The target is arsenate reductase from Anaeromyxobacter: MSGEYVLWFDPRCSASRRALSLLRERGVEPALRRPLEEPPSADELAALLRALGLPARAVARRDEDEYQVLRLSDRTPEAELVEALAAHPRMLERPILVAGARAVLARPPERVLELLGPP

The starting binder is a nanobody: QVQLQESGGGLVEAGGSLRLSCLGSGLGVSNWAMGWFRQAPGKEREFVASILSSGSFTNYADSVKGRFTISRDNAKNTVYLQMSSLKPEDTAVYYCAGASGGRPMVWGQGTQVTVSS

The two are predicted to dock like this:
């Protein structure tokens, strides 16, 4: 079960901790990916966005100081925002649950249940 | 801890050039998002330019595109702003700023740039 799931996770984030707890309550132990400690490449982040079905702006944390310093906005080209999020992963929203080619932004954390099969 | 110190400001005639430097001391700024901002008398501080930690992308205010270039030398913990074709409206105190996850945003003390007509 755990080999099929990767949770992009920040232990200091309450939503990340809640998402992990929900997975464990269902008997799922995901592999943990910590983007703040192991930043993604731009290519890896692009693949994650395809699995999410979302543009980079949907997973960008706009209240981070890096967002402000870089003057990022809704008009920032997709490729530039992908590179910025990869270079400054604190701007990347978490948690994200990945299951193969599918992923979900777990905001709220209960969205991780969308990728699980029936109990 | 990081502290930022700008230098290179001064008086220059319209059409002239200046190069500003921003030195990051302490832990250094090689993995920081960095930017230049400016504040003219009686106006709010405004964005000028920014650069990713890697240097791979830059962003510019429309008013300075084509005239200003931001760059960085991470080995020297320094960010630069090359200003060309200067205009009187570029007169301001120029500030360097930086951000990295888990630390407060840091501002330098500023350097005065004055462009005479």
């Amino acid at each position: 079960m755990s080999g099929e799931y990767v949770l992009w996770f920040d232990p200091r984030c309450s939503a990340s901790r809640r998402a992990l707890s929900l997975l464990r309550e269902r008997g799922v132990e995901p592999a943990l990916r910590r983007p703040l400690e192991e930043p993604p490449s731009a290519d890896e982040l692009a693949a994650l966005l395809r699995a999410l079905g979302l543009p980079a702006r949907a997973v960008a944390r706009r209240d981070e100081d890096e967002y402000q310093v870089l003057r990022l906005s809704d008009r920032t080209p997709e490729a530039e925002l992908v590179e910025a999020l990869a270079a400054h992963p604190r701007m990347l929203e978490r948690p994200i649950l990945v299951a193969g080619a599918r992923a979900v932004l777990a905001r709220p954390p209960e969205r991780v249940l969308e990728l699980l099969g029936p109990p | 801890q990081v502290q930022l110190q700008e230098s290179g400001g001064g008086l220059v005639e319209a059409g002239g050039s200046l190069r500003l430097s921003c030195l990051g001391s302490g832990l250094g700024v090689s993995n920081w998002a960095m930017g230049w901002f400016r504040q003219a008398p009686g106006k709010e501080r405004e964005f000028v330019a920014s650069i990713l930690s890697s240097g791979s992308f830059t962003n510019y205010a429309d008013s300075v595109k084509g005239r200003f270039t931001i760059s960085r030398d991470n080995a020297k913990n320094t960010v630069y702003l090359q200003m060309s074709s200067l205009k009187p409206e570029d007169t301001a105190v120029y500030y360097c700023a930086g951000a990295s996850g888990g630390r407060p945003m840091v501002w330098g003390q500023g350097t005065q740039v004055t462009v005479s007509s």

The site is largely helical. On the target, the acidic side chains of D65, E66, E80 and E83 accompany the nonpolar V69, L70 and A84, with R71 and H88 in adjoining loops. The binder's CDR2 loop lies against target L70, E83 and their neighbours, its CDR3 meets target D65, E66 and V69, and CDR1 and the framework add further contacts. Residues are numbered sequentially along each chain, without an antibody numbering scheme.

All structures and binding effects here are computed, and only experiments could confirm them. Each mutant is built from, and compared with, the best design so far, called the template.

In terms of binding the target, G to S at position 101 presumably leaves the binder on par with the template. This CDR3 residue hydrogen-bonds to target E66 through its backbone, so the bond survives the swap. Serine also touches target R90, without evident benefit, and the template keeps glycine.

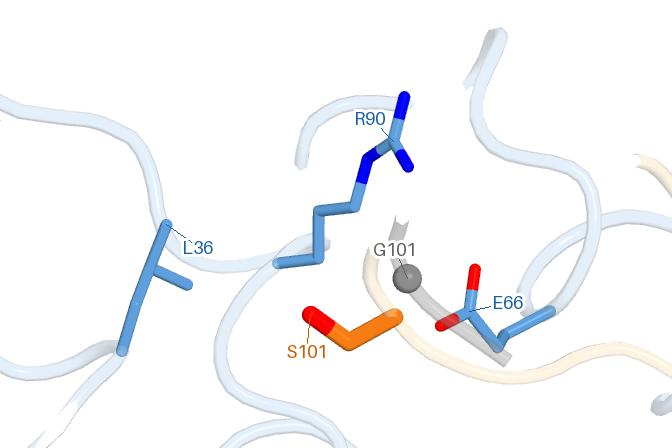
G to S at position 101, with the old side chain in gray, the new one in orange and target L36, E66 and R90 in blue. The close-ups each come from a single predicted structure, whose polar contacts are dashed; the text goes by what most predictions agree on, which may be fewer bonds.

Introducing I to M at position 51 together with N to T at position 59 greatly decreases predicted affinity. Both lie in CDR2. Position 51 only grazes target L70 either way, whereas binder N59 makes hydrogen bonds to the backbone of target L70 and R71 that the shorter threonine loses. That loss is the likelier cause, though the paired changes cannot be separated. Neither is kept.

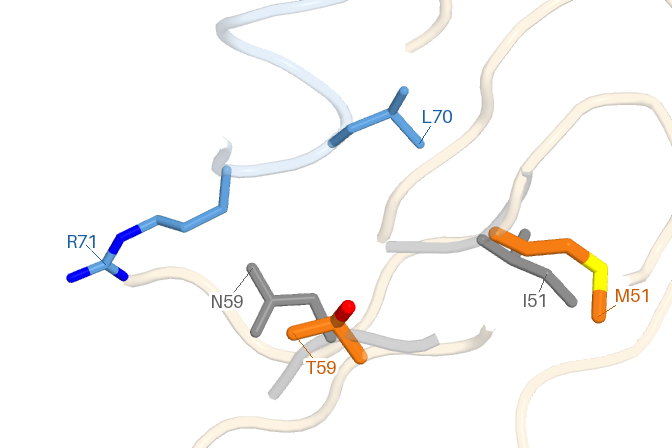
I to M at position 51 and N to T at position 59, with target L70 and R71.

As for N to Y at position 59, it weakens the modelled affinity and is dropped. Tyrosine rests against target L70, L72 and E80 but gives up the hydrogen bonds of asparagine. Broader packing apparently does not repay the loss of a compact polar partner for the target's backbone.

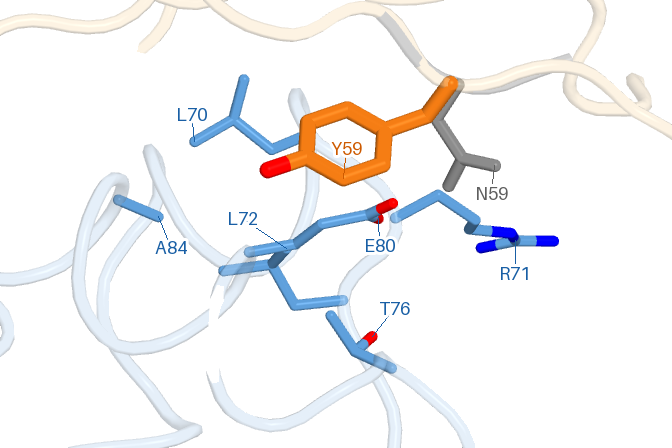
N to Y at position 59, with target L70, R71, L72, T76, E80 and A84.

Under F to V at position 57 and M to A at position 105, the computed affinity moves upward, and this mutant becomes the template. In CDR2, valine contacts target E80 and E83 as phenylalanine does. In CDR3, alanine keeps the backbone hydrogen bond and packing with target D65 but no longer reaches target V69. Binder S53 also loses a hydrogen bond to target H88. These contacts do not explain the gain. Less nonpolar bulk beside acidic residues may help, but neither change can be credited alone.

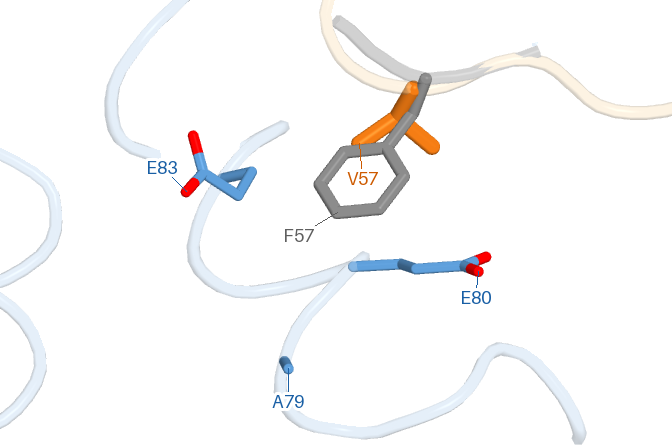
F to V at position 57, with target A79, E80 and E83.

The verdict on S to K at position 56 is improved predicted binding. In the current template, this CDR2 serine hardly reaches target E83. Lysine carries a positive charge on a long, flexible chain and forms a salt bridge with that glutamate, which plausibly accounts for the gain. The change joins the template.

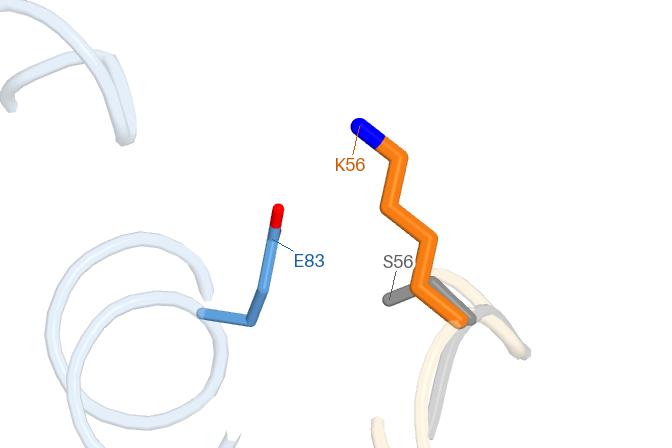
S to K at position 56, with target E83.

Changing N to G at position 31 is expected to leave binding level with the template. This CDR1 position only skims target H88 with either residue, so removing the side chain seems to cost little. The template retains asparagine.

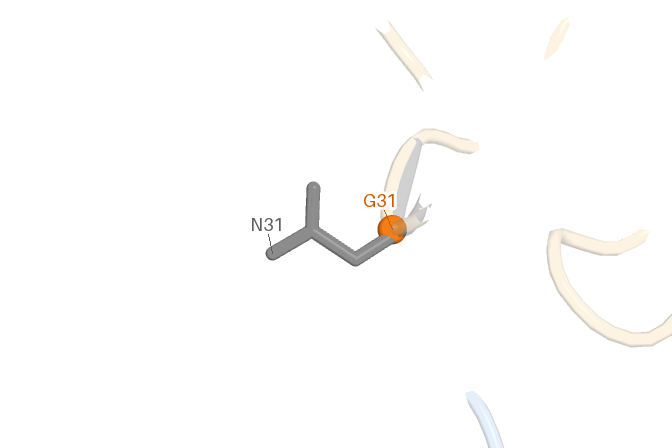
N to G at position 31, with no target residue near enough to be drawn.

Introducing W to Y at position 32 leaves predicted affinity essentially unchanged. Both aromatic rings make only marginal contact with target H88, suggesting that the interface depends little on which one occupies this part of CDR1. Tryptophan stays.

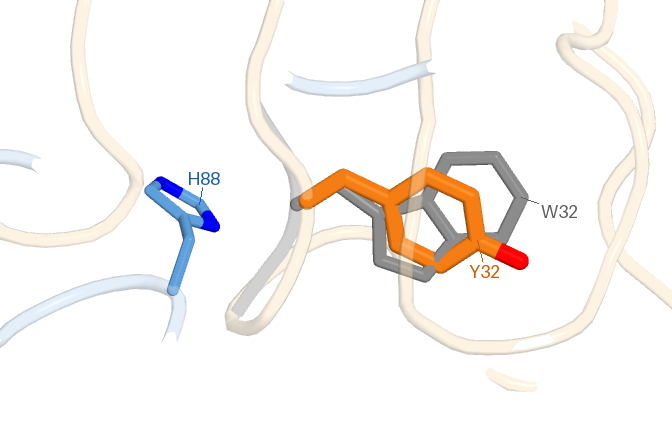
W to Y at position 32, with target H88.

Taken together, A to V at position 99 and A to P at position 105 weaken the computed affinity, and the pair is set aside. Within CDR3, valine adds target V69 to existing contacts with D65 and E66. Proline, which has no backbone NH to donate, still touches target D65 but loses the hydrogen bond to it. Binder A33 also loses contact with target H88. Either crowding by valine or the missing bond could matter, and this mutant cannot distinguish them.

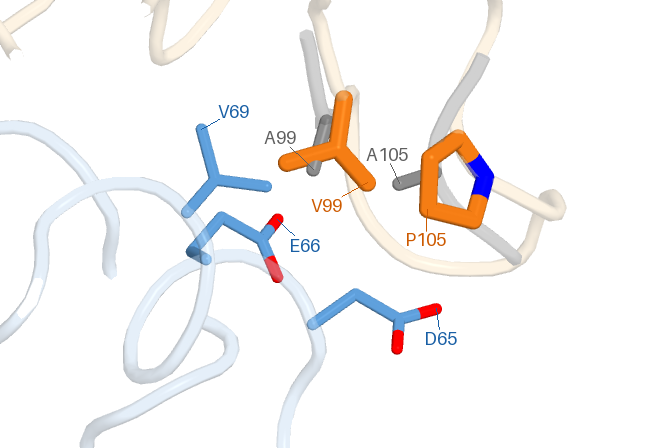
A to V at position 99 and A to P at position 105, with target D65, E66 and V69.

Under G to Y at position 102, the modelled affinity hardly moves. Glycine at this CDR3 position lies at the fringe of target E64, E66 and R90. Tyrosine hydrogen-bonds to target D10 and R12 and leans on R12 and R90. The cost of ordering a large side chain and stripping water from polar groups may cancel these additions. The template is unchanged.

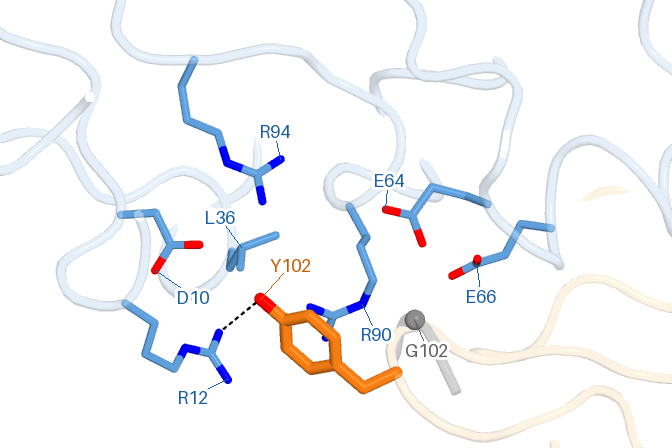
G to Y at position 102, with target D10, R12, L36, E64, E66, R90 and R94.

The verdict on S to I at position 100 combined with R to V at position 103 is sharply reduced predicted binding. Before and after, these CDR3 positions merely brush target E66 and D65, respectively, so direct contacts offer no explanation. Side chains that branch close to the backbone might distort the loop, or losing arginine's charge might lessen attraction to the acidic surface. Both changes are discarded.

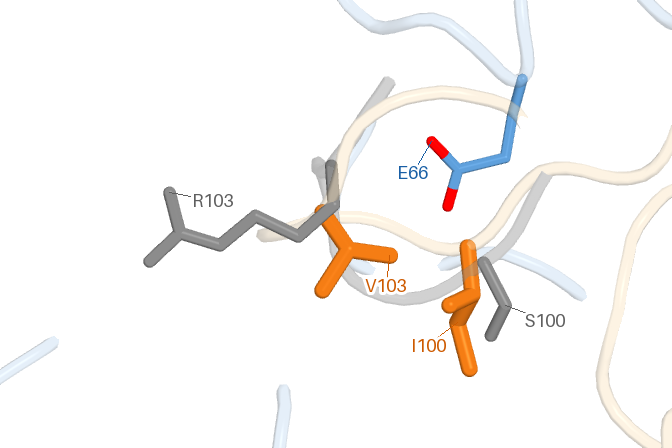
S to I at position 100 and R to V at position 103, with target E66.

For binding the target, G to V at position 98 presumably makes the binder far inferior to the template. Glycine sits at the base of CDR3, just within reach of target V69. With valine, the binder cannot be placed reliably on the target, so there are no new contacts to interpret. The loop may need glycine's small size or backbone freedom, and glycine remains.

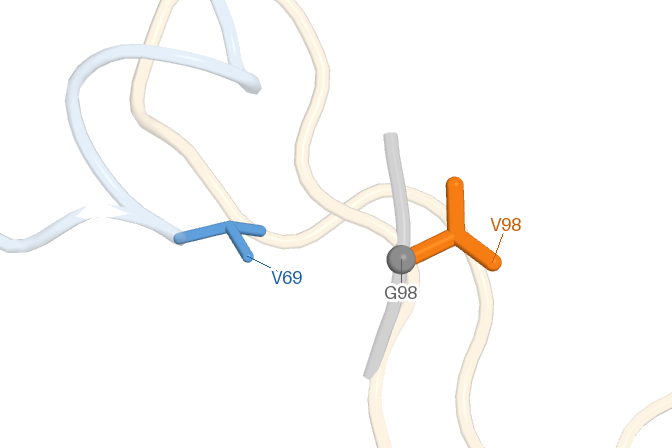
G to V at position 98, overlaid on the template's pose, with target V69.

Introducing N to D at position 59 leaves the computed affinity about the same. Aspartate trades the hydrogen bonds to the backbone of target L70 and R71 for a salt bridge with R71, and the backbone of binder Y60 gains a hydrogen bond to that arginine. Unlike threonine or tyrosine, it preserves asparagine's shape and supplies replacement polar contacts, which may explain the even exchange. The template keeps asparagine.

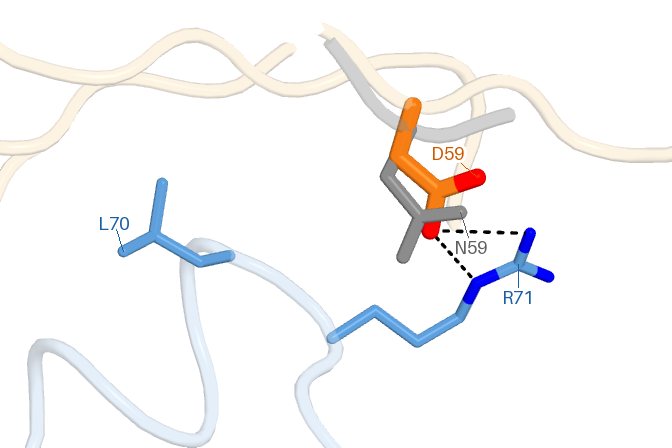
N to D at position 59, with target L70 and R71.

As for P to I at position 104, it lowers predicted affinity and is not carried forward. Proline has little contact with target D65, while isoleucine makes a backbone hydrogen bond to it. However, neighbouring binder A105 stops packing against that aspartate. Proline's rigid ring may do more for the shape of CDR3 than the new bond can repay.

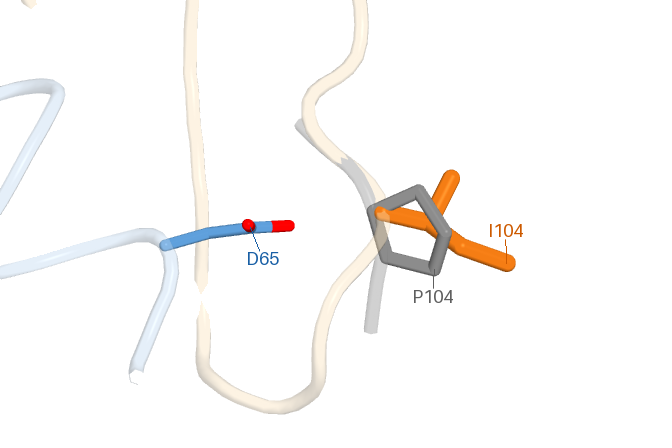
P to I at position 104, with target D65.

Under A to P at position 105 alone, the expected affinity holds roughly steady, and alanine stays. Proline again keeps the contact with target D65 and loses the backbone hydrogen bond, so that bond appears dispensable. The earlier decline therefore points to valine at binder position 99, either by itself or in combination with this proline.

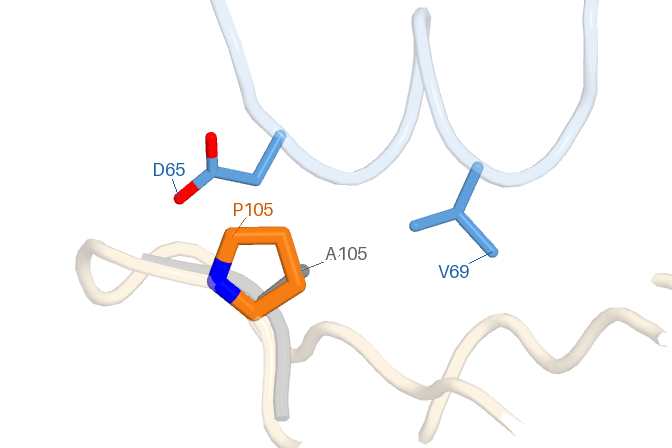
A to P at position 105, with target D65 and V69.

The verdict on S to L at position 100 is essentially unchanged binding in the model, so serine is retained. Neither residue does more than graze target E66. Nonpolar bulk alone thus seems tolerable here. The earlier drop with isoleucine at 100 and valine at 103 could reflect isoleucine's different branching, the replacement of binder R103, or both.

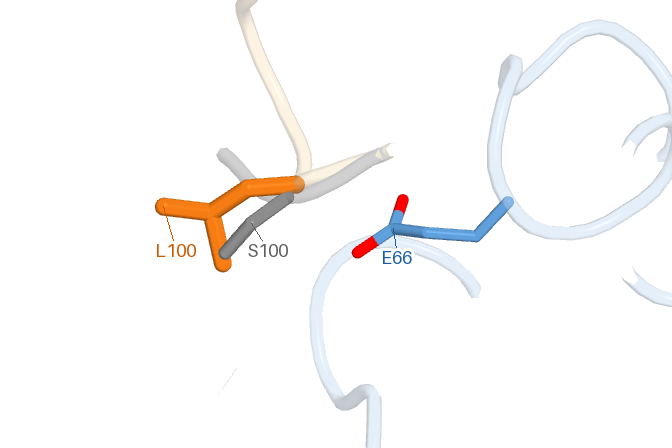
S to L at position 100, with target E66.

In predicted binding, G to Y at position 101 makes the binder inferior to the template. The backbone hydrogen bond to target E66 persists, and the ring adds packing against target L36 and R90, so the contacts do not account for the decline. Since serine is tolerated here, the size of tyrosine may strain the loop's fit. Glycine is kept.

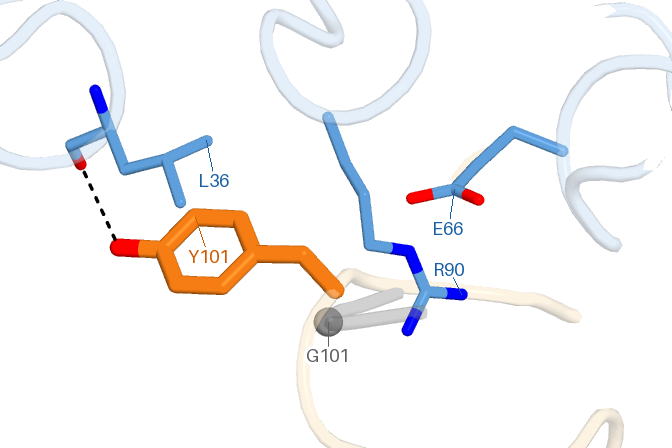
G to Y at position 101, with target L36, E66 and R90.

Introducing S to F at position 50 greatly decreases the computed affinity. This CDR2 serine nestles against target L70 and hydrogen-bonds to its backbone, whereas the mutant yields no dependable bound structure. Phenylalanine lacks the hydroxyl and is probably too large for so close an approach. The change is rejected.

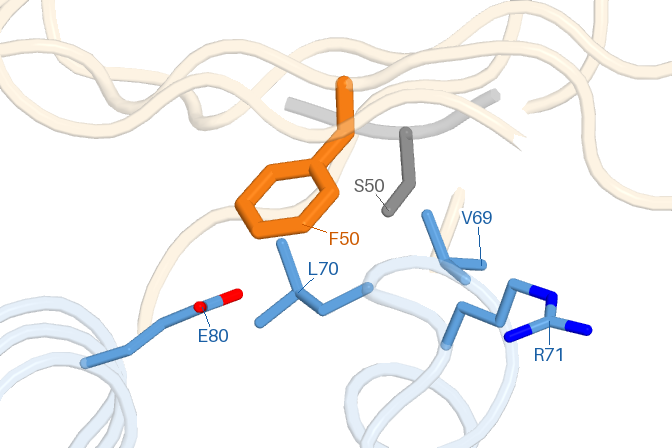
S to F at position 50, with target V69, L70, R71 and E80.

As for L to I at position 52, it improves predicted affinity and enters the template. Leucine at this CDR2 position contacts target L70, E83 and A84. Isoleucine holds those contacts, adds target A87 and recovers the contact with target H88 seen in the starting design. The side chains are equal in size, so moving the branch point seems to give a closer match to the helical surface.

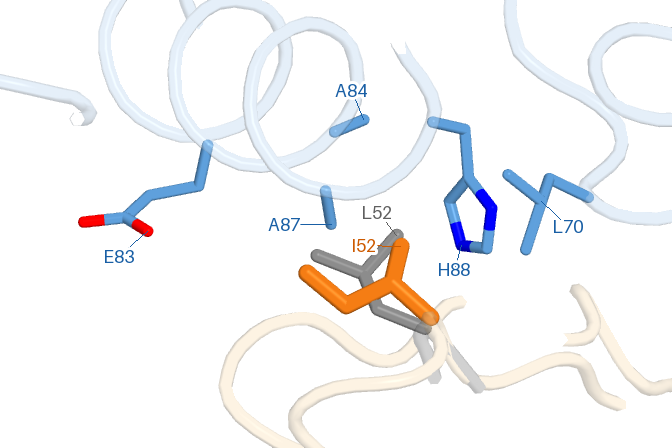
L to I at position 52, with target L70, E83, A84, A87 and H88.

The best design carries L to I at position 52, S to K at position 56, F to V at position 57 and M to A at position 105. It is predicted to bind far better than the starting nanobody, and its interface is modelled with confidence.

Its sequence is: QVQLQESGGGLVEAGGSLRLSCLGSGLGVSNWAMGWFRQAPGKEREFVASIISSGKVTNYADSVKGRFTISRDNAKNTVYLQMSSLKPEDTAVYYCAGASGGRPAVWGQGTQVTVSS

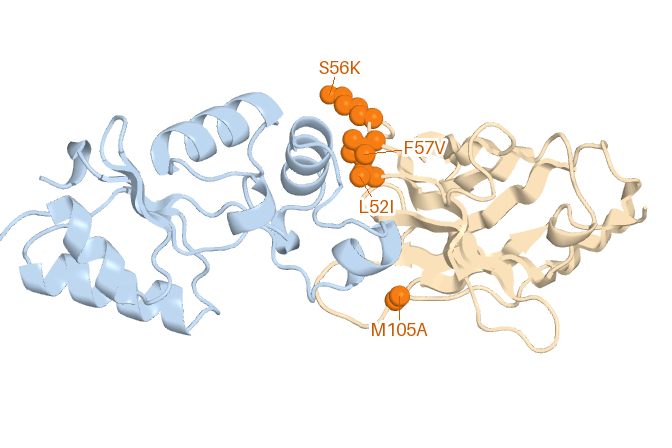
The whole final complex, with the target in pale blue, the binder in pale orange and the side chains that differ from the start as orange spheres.

Against this target, the predictions favor a CDR2 that combines compact nonpolar packing with small polar side chains. Binder I52 covers the patch around target L70, A84 and A87, and binder V57 meets target E80 and E83. Binder S50 and N59 hydrogen-bond to the target backbone around L70, with aspartate an acceptable alternative at 59, while the backbone of binder S53 engages target H88. Lysine is favored at position 56, although its salt bridge to target E83 is not among the final model's main contacts. Outside this loop, binder A33 rests on target E66, L70 and H88, and binder F47 on target R71.

In CDR3, the predictions favor small residues facing target D65, E66 and V69: glycine at 98, alanine at 99 for packing, and glycine or serine at 101 for the backbone hydrogen bond. Binder P104 is worth keeping, as is R103 on less direct evidence, and position 105 accepts alanine or proline. They argue against aromatic rings at positions 50, 59 and 101, and against valine at 98 and probably 99. Even where these larger side chains reach more of the target, the predicted binding is weaker.